# Mutating a minibinder against a sesame S-protein homolog

The target is an S-protein homolog from Sesamum, possibly a single domain of it.

Target sequence: MSPPKFFHTCLPFLLLSVLLQTNPSQQLDCVFTPQFTVRVTNNLPLYTGPLRLHCASKDDDLGFHSISLFGEFKWSFCDRFVGDTLFFCHLWWDARNGTKTKQFDVFKSEWSPRCVSRVCNWAANEDGVYFTGYNPPQQWQKRYNWENEAI

Starting binder: NKLNLSDEEWDELIRMQMEFRRQMRALRRRFARKAGASADASEEEVEAALENLSPEEQRRLMREMMELIARNMRKMLAYIEERLEEKRQQ

This is the structural model for those sequences.
Amino acid sequence: MSPPKFFHTCLPFLLLSVLLQTNPSQQLDCVFTPQFTVRVTNNLPLYTGPLRLHCASKDDDLGFHSISLFGEFKWSFCDRFVGDTLFFCHLWWDARNGTKTKQFDVFKSEWSPRCVSRVCNWAANEDGVYFTGYNPPQQWQKRYNWENEAI
Amino acid sequence: NKLNLSDEEWDELIRMQMEFRRQMRALRRRFARKAGASADASEEEVEAALENLSPEEQRRLMREMMELIARNMRKMLAYIEERLEEKRQQ
């Protein structure tokens, strides 16, 4: 089984990469797949302290960050051509009656079309975590409720 | 955007990529079922089942995965070439 002649050059390269245990599909990221941006915005009430977050993927730990009111944390990446991309975040902030927390996926390849602008916008509001795939952001939808951190 | 593709053109490539992911997932689950995984197995259970395939079945899986990759690349390249040629003629 082989591809058409004008495409056959890619198959030998992929096979060689398997034998050499390289990852040839990374060479195709952002060639056949788009770049996405994830943005997390602090939209908490004026009287709160910073929104804290820790985001990571399987391969990248983006570290711990504190976001001031109306501030943001964002990063860009190439969606994978072979395999799936997943980033997750743990968000928390100190409400008057205890720490609010949530851990959730901020990007998955399987629902990347939800980020219609190729920007996945998340916002921390007092009553939950909101999402929009539009940029500039509009038509926010609540996706998660906050959980209370155990004492 | 290295290729100067429009948002609409990127949406079409994303649609193709989503279909490719669906086909790859279905292929891997088909082989996992041969190794005893249930129809609603988790991704972790699928991966474990695939490790238990015989060497012959692992070679078949690899061949079919490579065929899917090649097929998806051909489709995407054909689309990109068509769009770029149309832009040159404008």

All structures and binding effects described here are predicted by computation; none has been measured in a laboratory.

## Round 1

The binder's Trp10 goes to Tyr and Glu67 to Pro, and predicted affinity falls. In helix 1, Trp10 covers the target's Phe32, Thr33 and Pro34, whereas the smaller tyrosine keeps only Pro34. Position 67 makes no steady target contact, but proline may distort helix 3, so either mutation could be responsible.

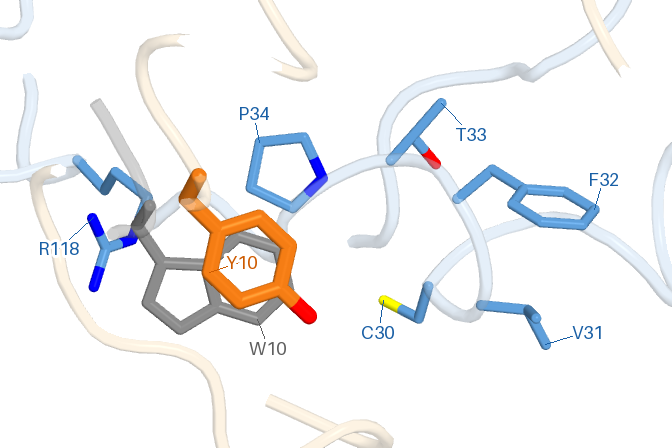
Trp10 to Tyr beside target residues Phe32, Thr33 and Pro34, with the old side chain gray, the new one orange and the target blue. Here and below, any dashes link polar atoms that lie close in one sampled model; a bond that most other predictions lack is treated as absent in the text.

## Round 2

With Glu43 to Asp and Asn72 to Gln, the binder ranks better, and both mutations enter the working design. In helix 3, Asn72 only grazes the target's Phe81, while the longer glutamine packs against it. The binder's Met73 also picks up target Phe32. Position 43 stays off the interface, making Gln72 the likelier contributor.

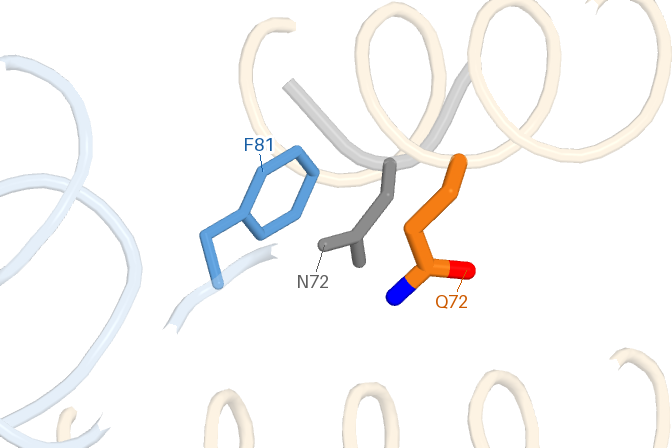
Asn72 to Gln beside the target's Phe81.

## Round 3

Arg29 to His and Leu50 to Glu leave predicted affinity about the same and are not kept. Neither position, in helices 1 and 2 respectively, engages the target steadily before or after.

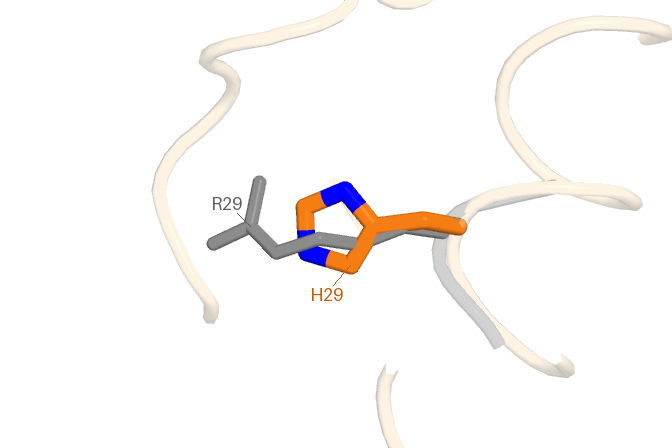
Arg29 to His, with no target residue near enough to draw.

## Round 4

Trp10 to Tyr, now paired with Asn52 to Arg, gives a poorer predicted binder. Tyrosine retains the target's Pro34 and Arg118 but gives up Phe32 and Thr33, and the binder's Asp11 loses its salt bridge to Arg118. Position 52 makes no lasting contact, so the changes around position 10 seem the likelier cause.

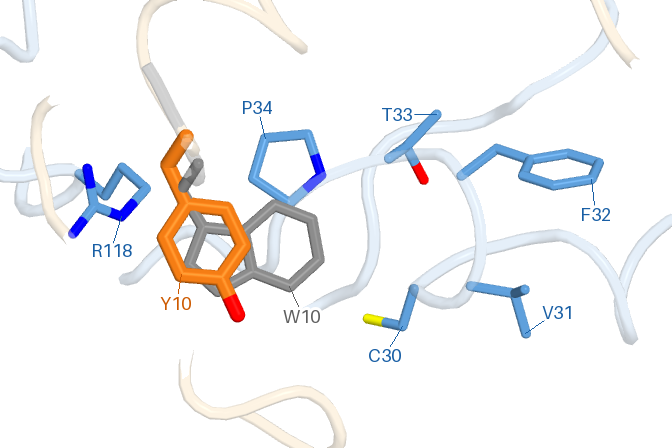
Trp10 to Tyr near the target's Phe32, Thr33, Pro34 and Arg118.

## Round 5

After Asp7 to Ser and Arg74 to Lys, the ranking is essentially unchanged, and the working design stands. At position 7, a hydrogen bond replaces the salt bridge to the target's Arg118, while Lys74 packs more closely on target Leu11. Either the charge at position 7 is dispensable or the changes offset each other.

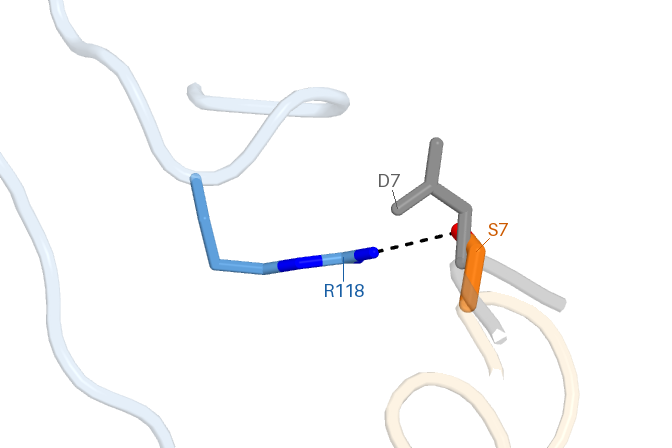
Asp7 to Ser beside the target's Arg118.

## Round 6

Ile14 to Pro, Ala78 to Glu and Glu81 to Leu send predicted affinity sharply down. Ile14 lies against the target's Pro34 and Arg118; proline keeps only Pro34 and, lacking a backbone NH, probably disrupts helix 1. The other two binder positions have no steady target contacts.

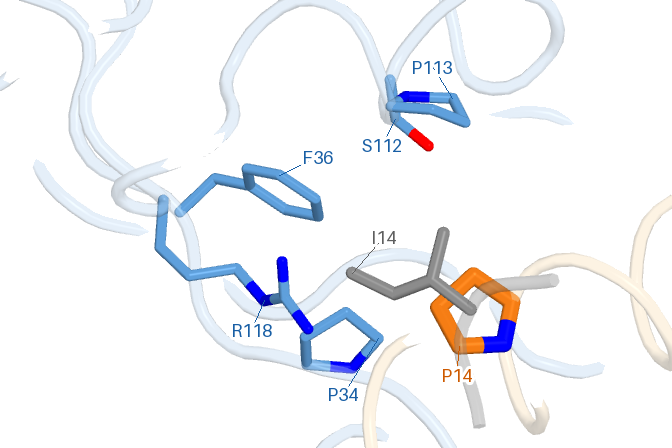
Ile14 to Pro near the target's Pro34, Phe36, Pro113 and Arg118.

## Round 7

The variant carrying Leu3 to Met, Arg21 to His and Met62 to Ile ranks lower. Arg21 forms salt bridges with the target's Asp79 and Asp84, hydrogen bonds to the backbone of Arg80 and Gly83, and packs on Ser109. Histidine, shorter and mostly neutral, merely brushes this site, which probably explains the decline. Met3 gains packing on target Val31, and Ile62 preserves the contact with target Leu19.

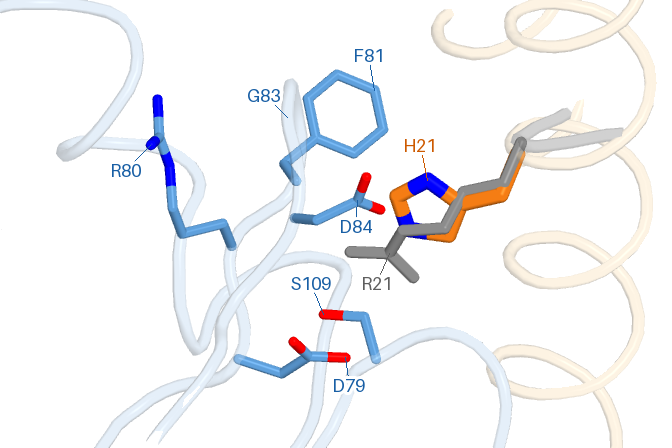
Arg21 to His among the target's Asp79, Arg80, Gly83, Asp84 and Ser109.

## Round 8

Ala70 to Leu and Met76 to Val make little difference to predicted affinity, and neither is adopted. Position 70 loses the target's Leu15, and the shorter Val76 holds target Phe32 but no longer reaches Phe81. The binder's Trp10 and Ile80 also shed contacts, so some of this packing appears expendable.

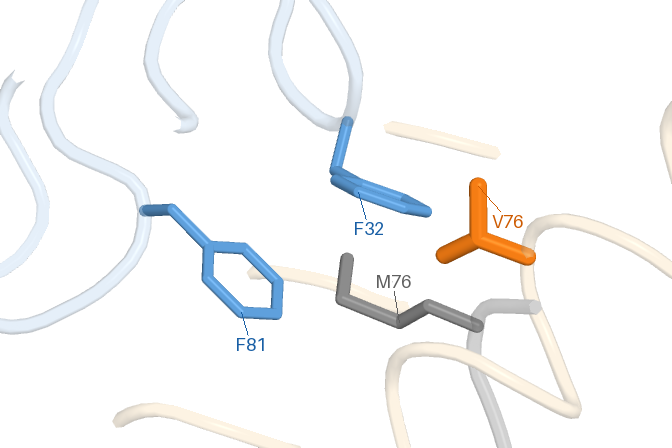
Met76 to Val beside the target's Phe32 and Phe81.

## Round 9

With Met66 to Trp and Leu77 to Ile, the binder ranks about level with the working design, which stays. Tryptophan lies on the same target residues as methionine, Leu15 and Leu19. Ile77 keeps target Phe7 and Phe32 and adds Leu11. Both sites seem to tolerate these hydrophobic exchanges.

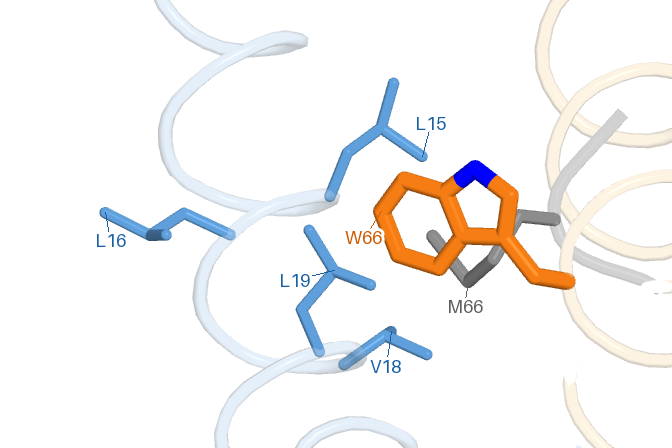
Met66 to Trp near the target's Leu15 and Leu19.

## Round 10

Asp11 to Ala, Ala39 to Pro and Met76 to Val together raise predicted affinity, and all are carried forward. The contacts do not explain why: Ala11 gives up a salt bridge to the target's Arg118, Val76 again loses target Phe81, and Pro39 lies off the interface. Alanine may stabilize helix 1, or proline stiffen its loop, but neither is tested alone.

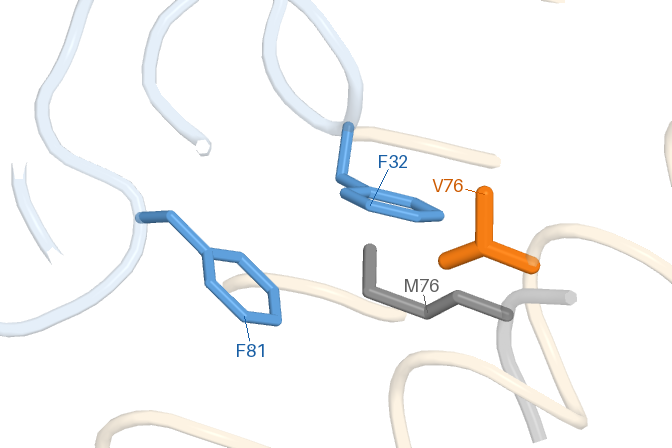
Met76 to Val next to the target's Phe32 and Phe81.

## Round 11

Predicted affinity falls with Ile14 to Val and Ile69 to Thr. Valine still meets the target's Pro34 and Pro113, though with less hydrophobic surface, and the binder's Gln17 loses target Thr33. In helix 3, the more polar Thr69 trades target Val82 for Leu15 and Phe81. Thinner nonpolar packing at either site could be the cause.

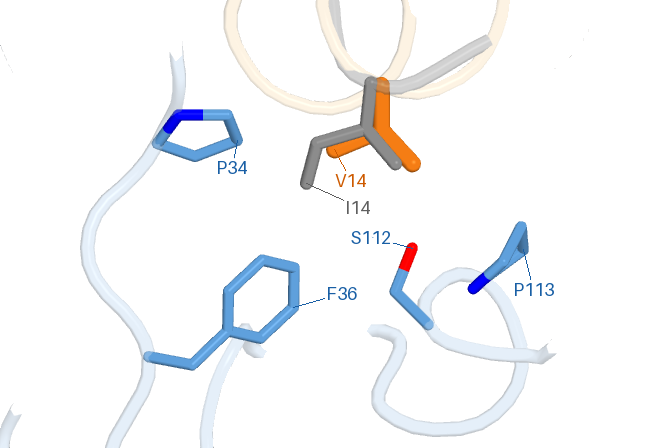
Ile14 to Val near the target's Pro34 and Pro113, with the old binder laid onto the new pose.

## Round 12

Asp7 to Glu, Met18 to Val and Arg21 to Leu produce a much poorer predicted binder. Glu7 maintains the salt bridge to the target's Arg118, while Val18 keeps target Pro113 but loses Glu110. Leu21 can offer neither charge nor side-chain hydrogen bonds to the site around target Asp79 and Asp84, and the pose shifts. As in round 7, losing the arginine is the leading suspect.

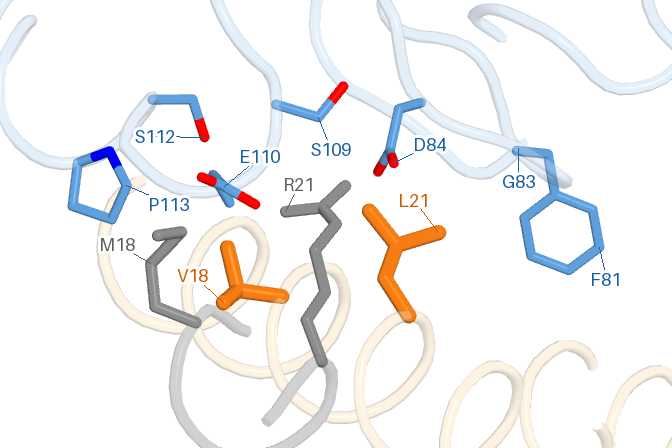
Arg21 to Leu and Met18 to Val near the target's Asp84, Ser109, Glu110 and Pro113.

## Round 13

Changing Gln17 to Asn and Met73 to Ile makes the design rank far worse. Gln17, in helix 1, packs on the target's Thr33 and hydrogen bonds to the backbone of Phe81; asparagine, a methylene shorter, loses the bond and hardly touches Thr33. Ile73 retains target Phe32 and Phe81 and adds Leu11. That points toward position 17, although a branched residue at 73 may also fit less well.

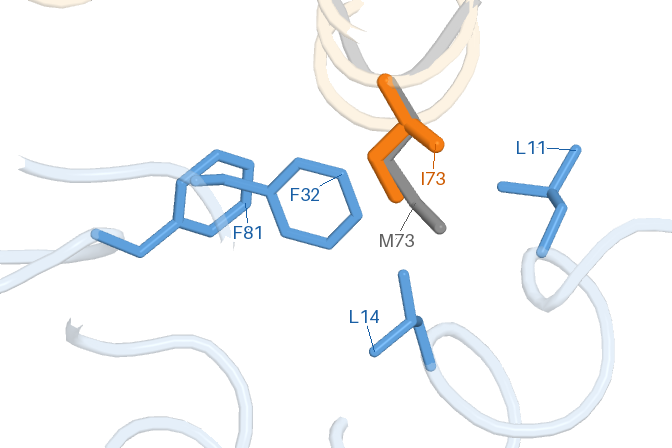
Met73 to Ile among the target's Leu11, Phe32 and Phe81, with the old binder laid onto the new pose.

## Round 14

The combination of Met18 to Gln and Phe20 to Val ranks lower. Gln18 keeps the target's Pro113 and replaces packing on Glu110 with hydrogen bonds to Ser112 and the backbone of Ser109. Val20, however, loses the contact that phenylalanine makes with target Phe81, and the binder's Gln17 and Met73 lose packing too. Removing the aromatic ring may outweigh the new bonds.

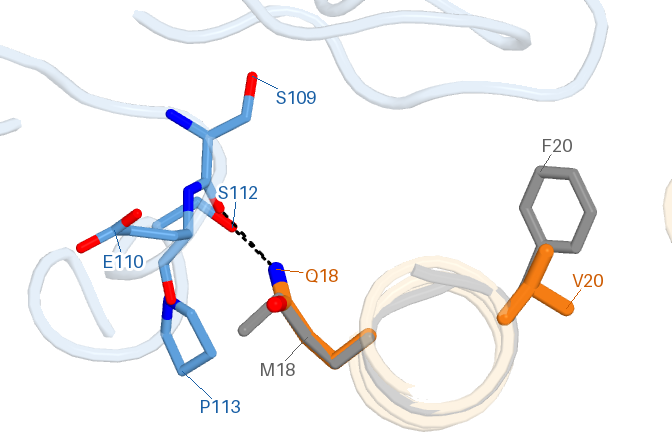
Met18 to Gln and Phe20 to Val, with the target's Ser109, Glu110, Ser112 and Pro113 drawn and the old binder laid onto the new pose.

## Round 15

Trp10 to Tyr with Met18 to Gln yields a better predicted binder, which becomes the working design. Gln18 hydrogen bonds to the backbone of the target's Ser109 and Glu110 while still packing on Pro113, and the binder's Arg21 gains a hydrogen bond to Ser109.

Unlike in rounds 1 and 4, tryptophan here already contacts only target Pro34 and Arg118, so tyrosine sacrifices neither partner. The gain plausibly comes from glutamine satisfying exposed backbone groups, this time with Phe20 intact, though the pair is not separated.

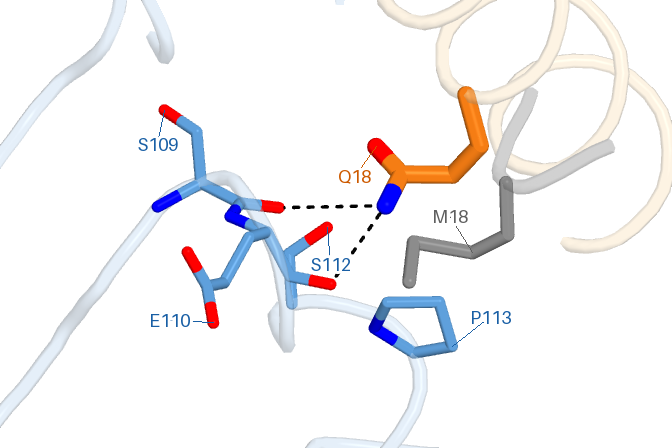
Met18 to Gln beside the target's Ser109, Glu110, Ser112 and Pro113.

## Round 16

Predicted affinity drops steeply with Phe20 to Gln and Leu77 to Val. Gln20 only skims the target's Phe81, and the binder's Gln17 and Arg21 lose their respective contacts with target Thr33 and Ser109. Val77 keeps target Phe32 and adds Phe7. Taken with round 14, this suggests that the ring at position 20 matters, although valine's weak helix propensity could contribute.

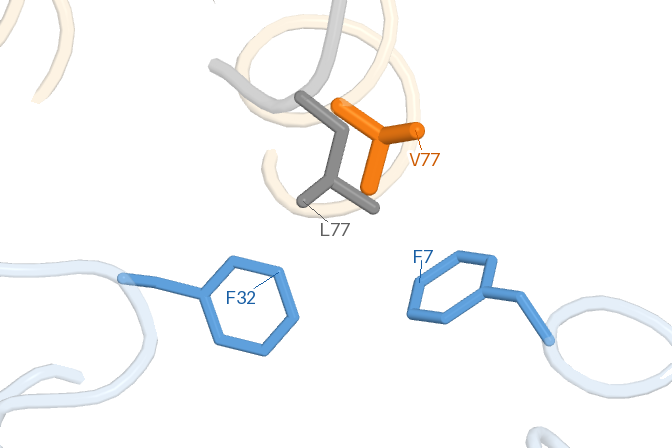
Leu77 to Val beside the target's Phe7 and Phe32.

## Round 17

With Tyr10 to Gln, Ile14 to Leu and Gln72 to Lys, the design ranks far lower. Gln10 holds the target's Arg118 but loses Pro34. Leu14 keeps the same partners as isoleucine, and Lys72 stays on target Phe81 while adding a hydrogen bond to the backbone of Phe32. The pose shifts, and the binder's Arg21 loses its salt bridge to target Asp79. Losing the ring at position 10 may unseat helix 1, but the three effects cannot be disentangled.

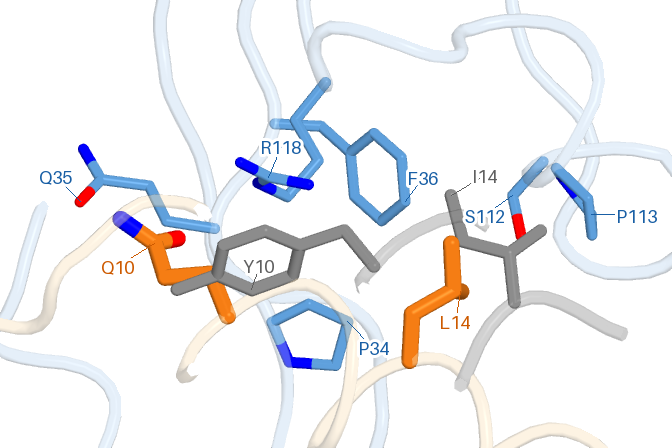
Ile14 to Leu and Tyr10 to Gln near the target's Pro34, Phe36, Pro113 and Arg118.

## The final design and what the target wants

The best design is that of round 15, which ranks far higher than the start and has a confidently predicted interface. It carries Tyr10, Ala11, Gln18, Pro39, Asp43, Gln72 and Val76.

Final binder: NKLNLSDEEYAELIRMQQEFRRQMRALRRRFARKAGASPDASDEEVEAALENLSPEEQRRLMREMMELIARQMRKVLAYIEERLEEKRQQ

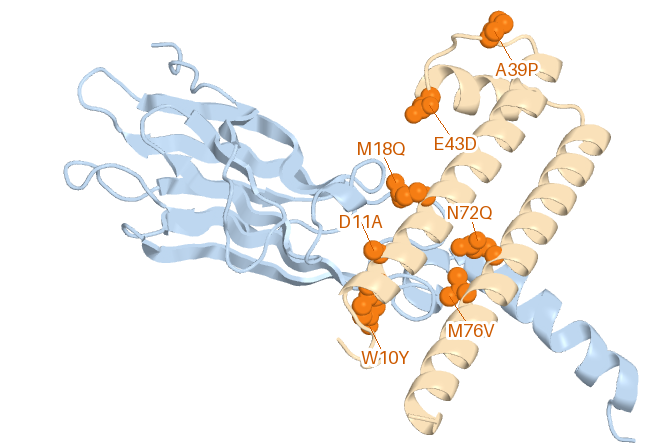
The final complex, with the target pale blue, the binder pale orange and side chains that differ from the start as orange spheres.

The predictions favor a binder whose helices 1 and 3 engage this mostly loop-built site. In helix 1, they favor Arg21 for the target's Asp79 and Asp84, and glutamines at 17 and 18 long enough to hydrogen bond to the target backbone. Around these belong an aromatic residue at 10 on target Pro34, isoleucine at 14 against Pro34, Phe36 and Pro113, and phenylalanine at 20 on Phe81. Asp7 pairs with target Arg118, though salt bridges there appear negotiable.

In helix 3, the predictions favor hydrophobic side chains at 69, 73, 76 and 77, with Gln72, to cover the target's Phe32, Phe81 and Val82. Since the mutations always come in groups, each preference is an inference. The changes to avoid, on that evidence, are replacing Arg21, shortening Gln17 or Ile14, removing the ring at 10 or 20, and putting proline inside either binding helix.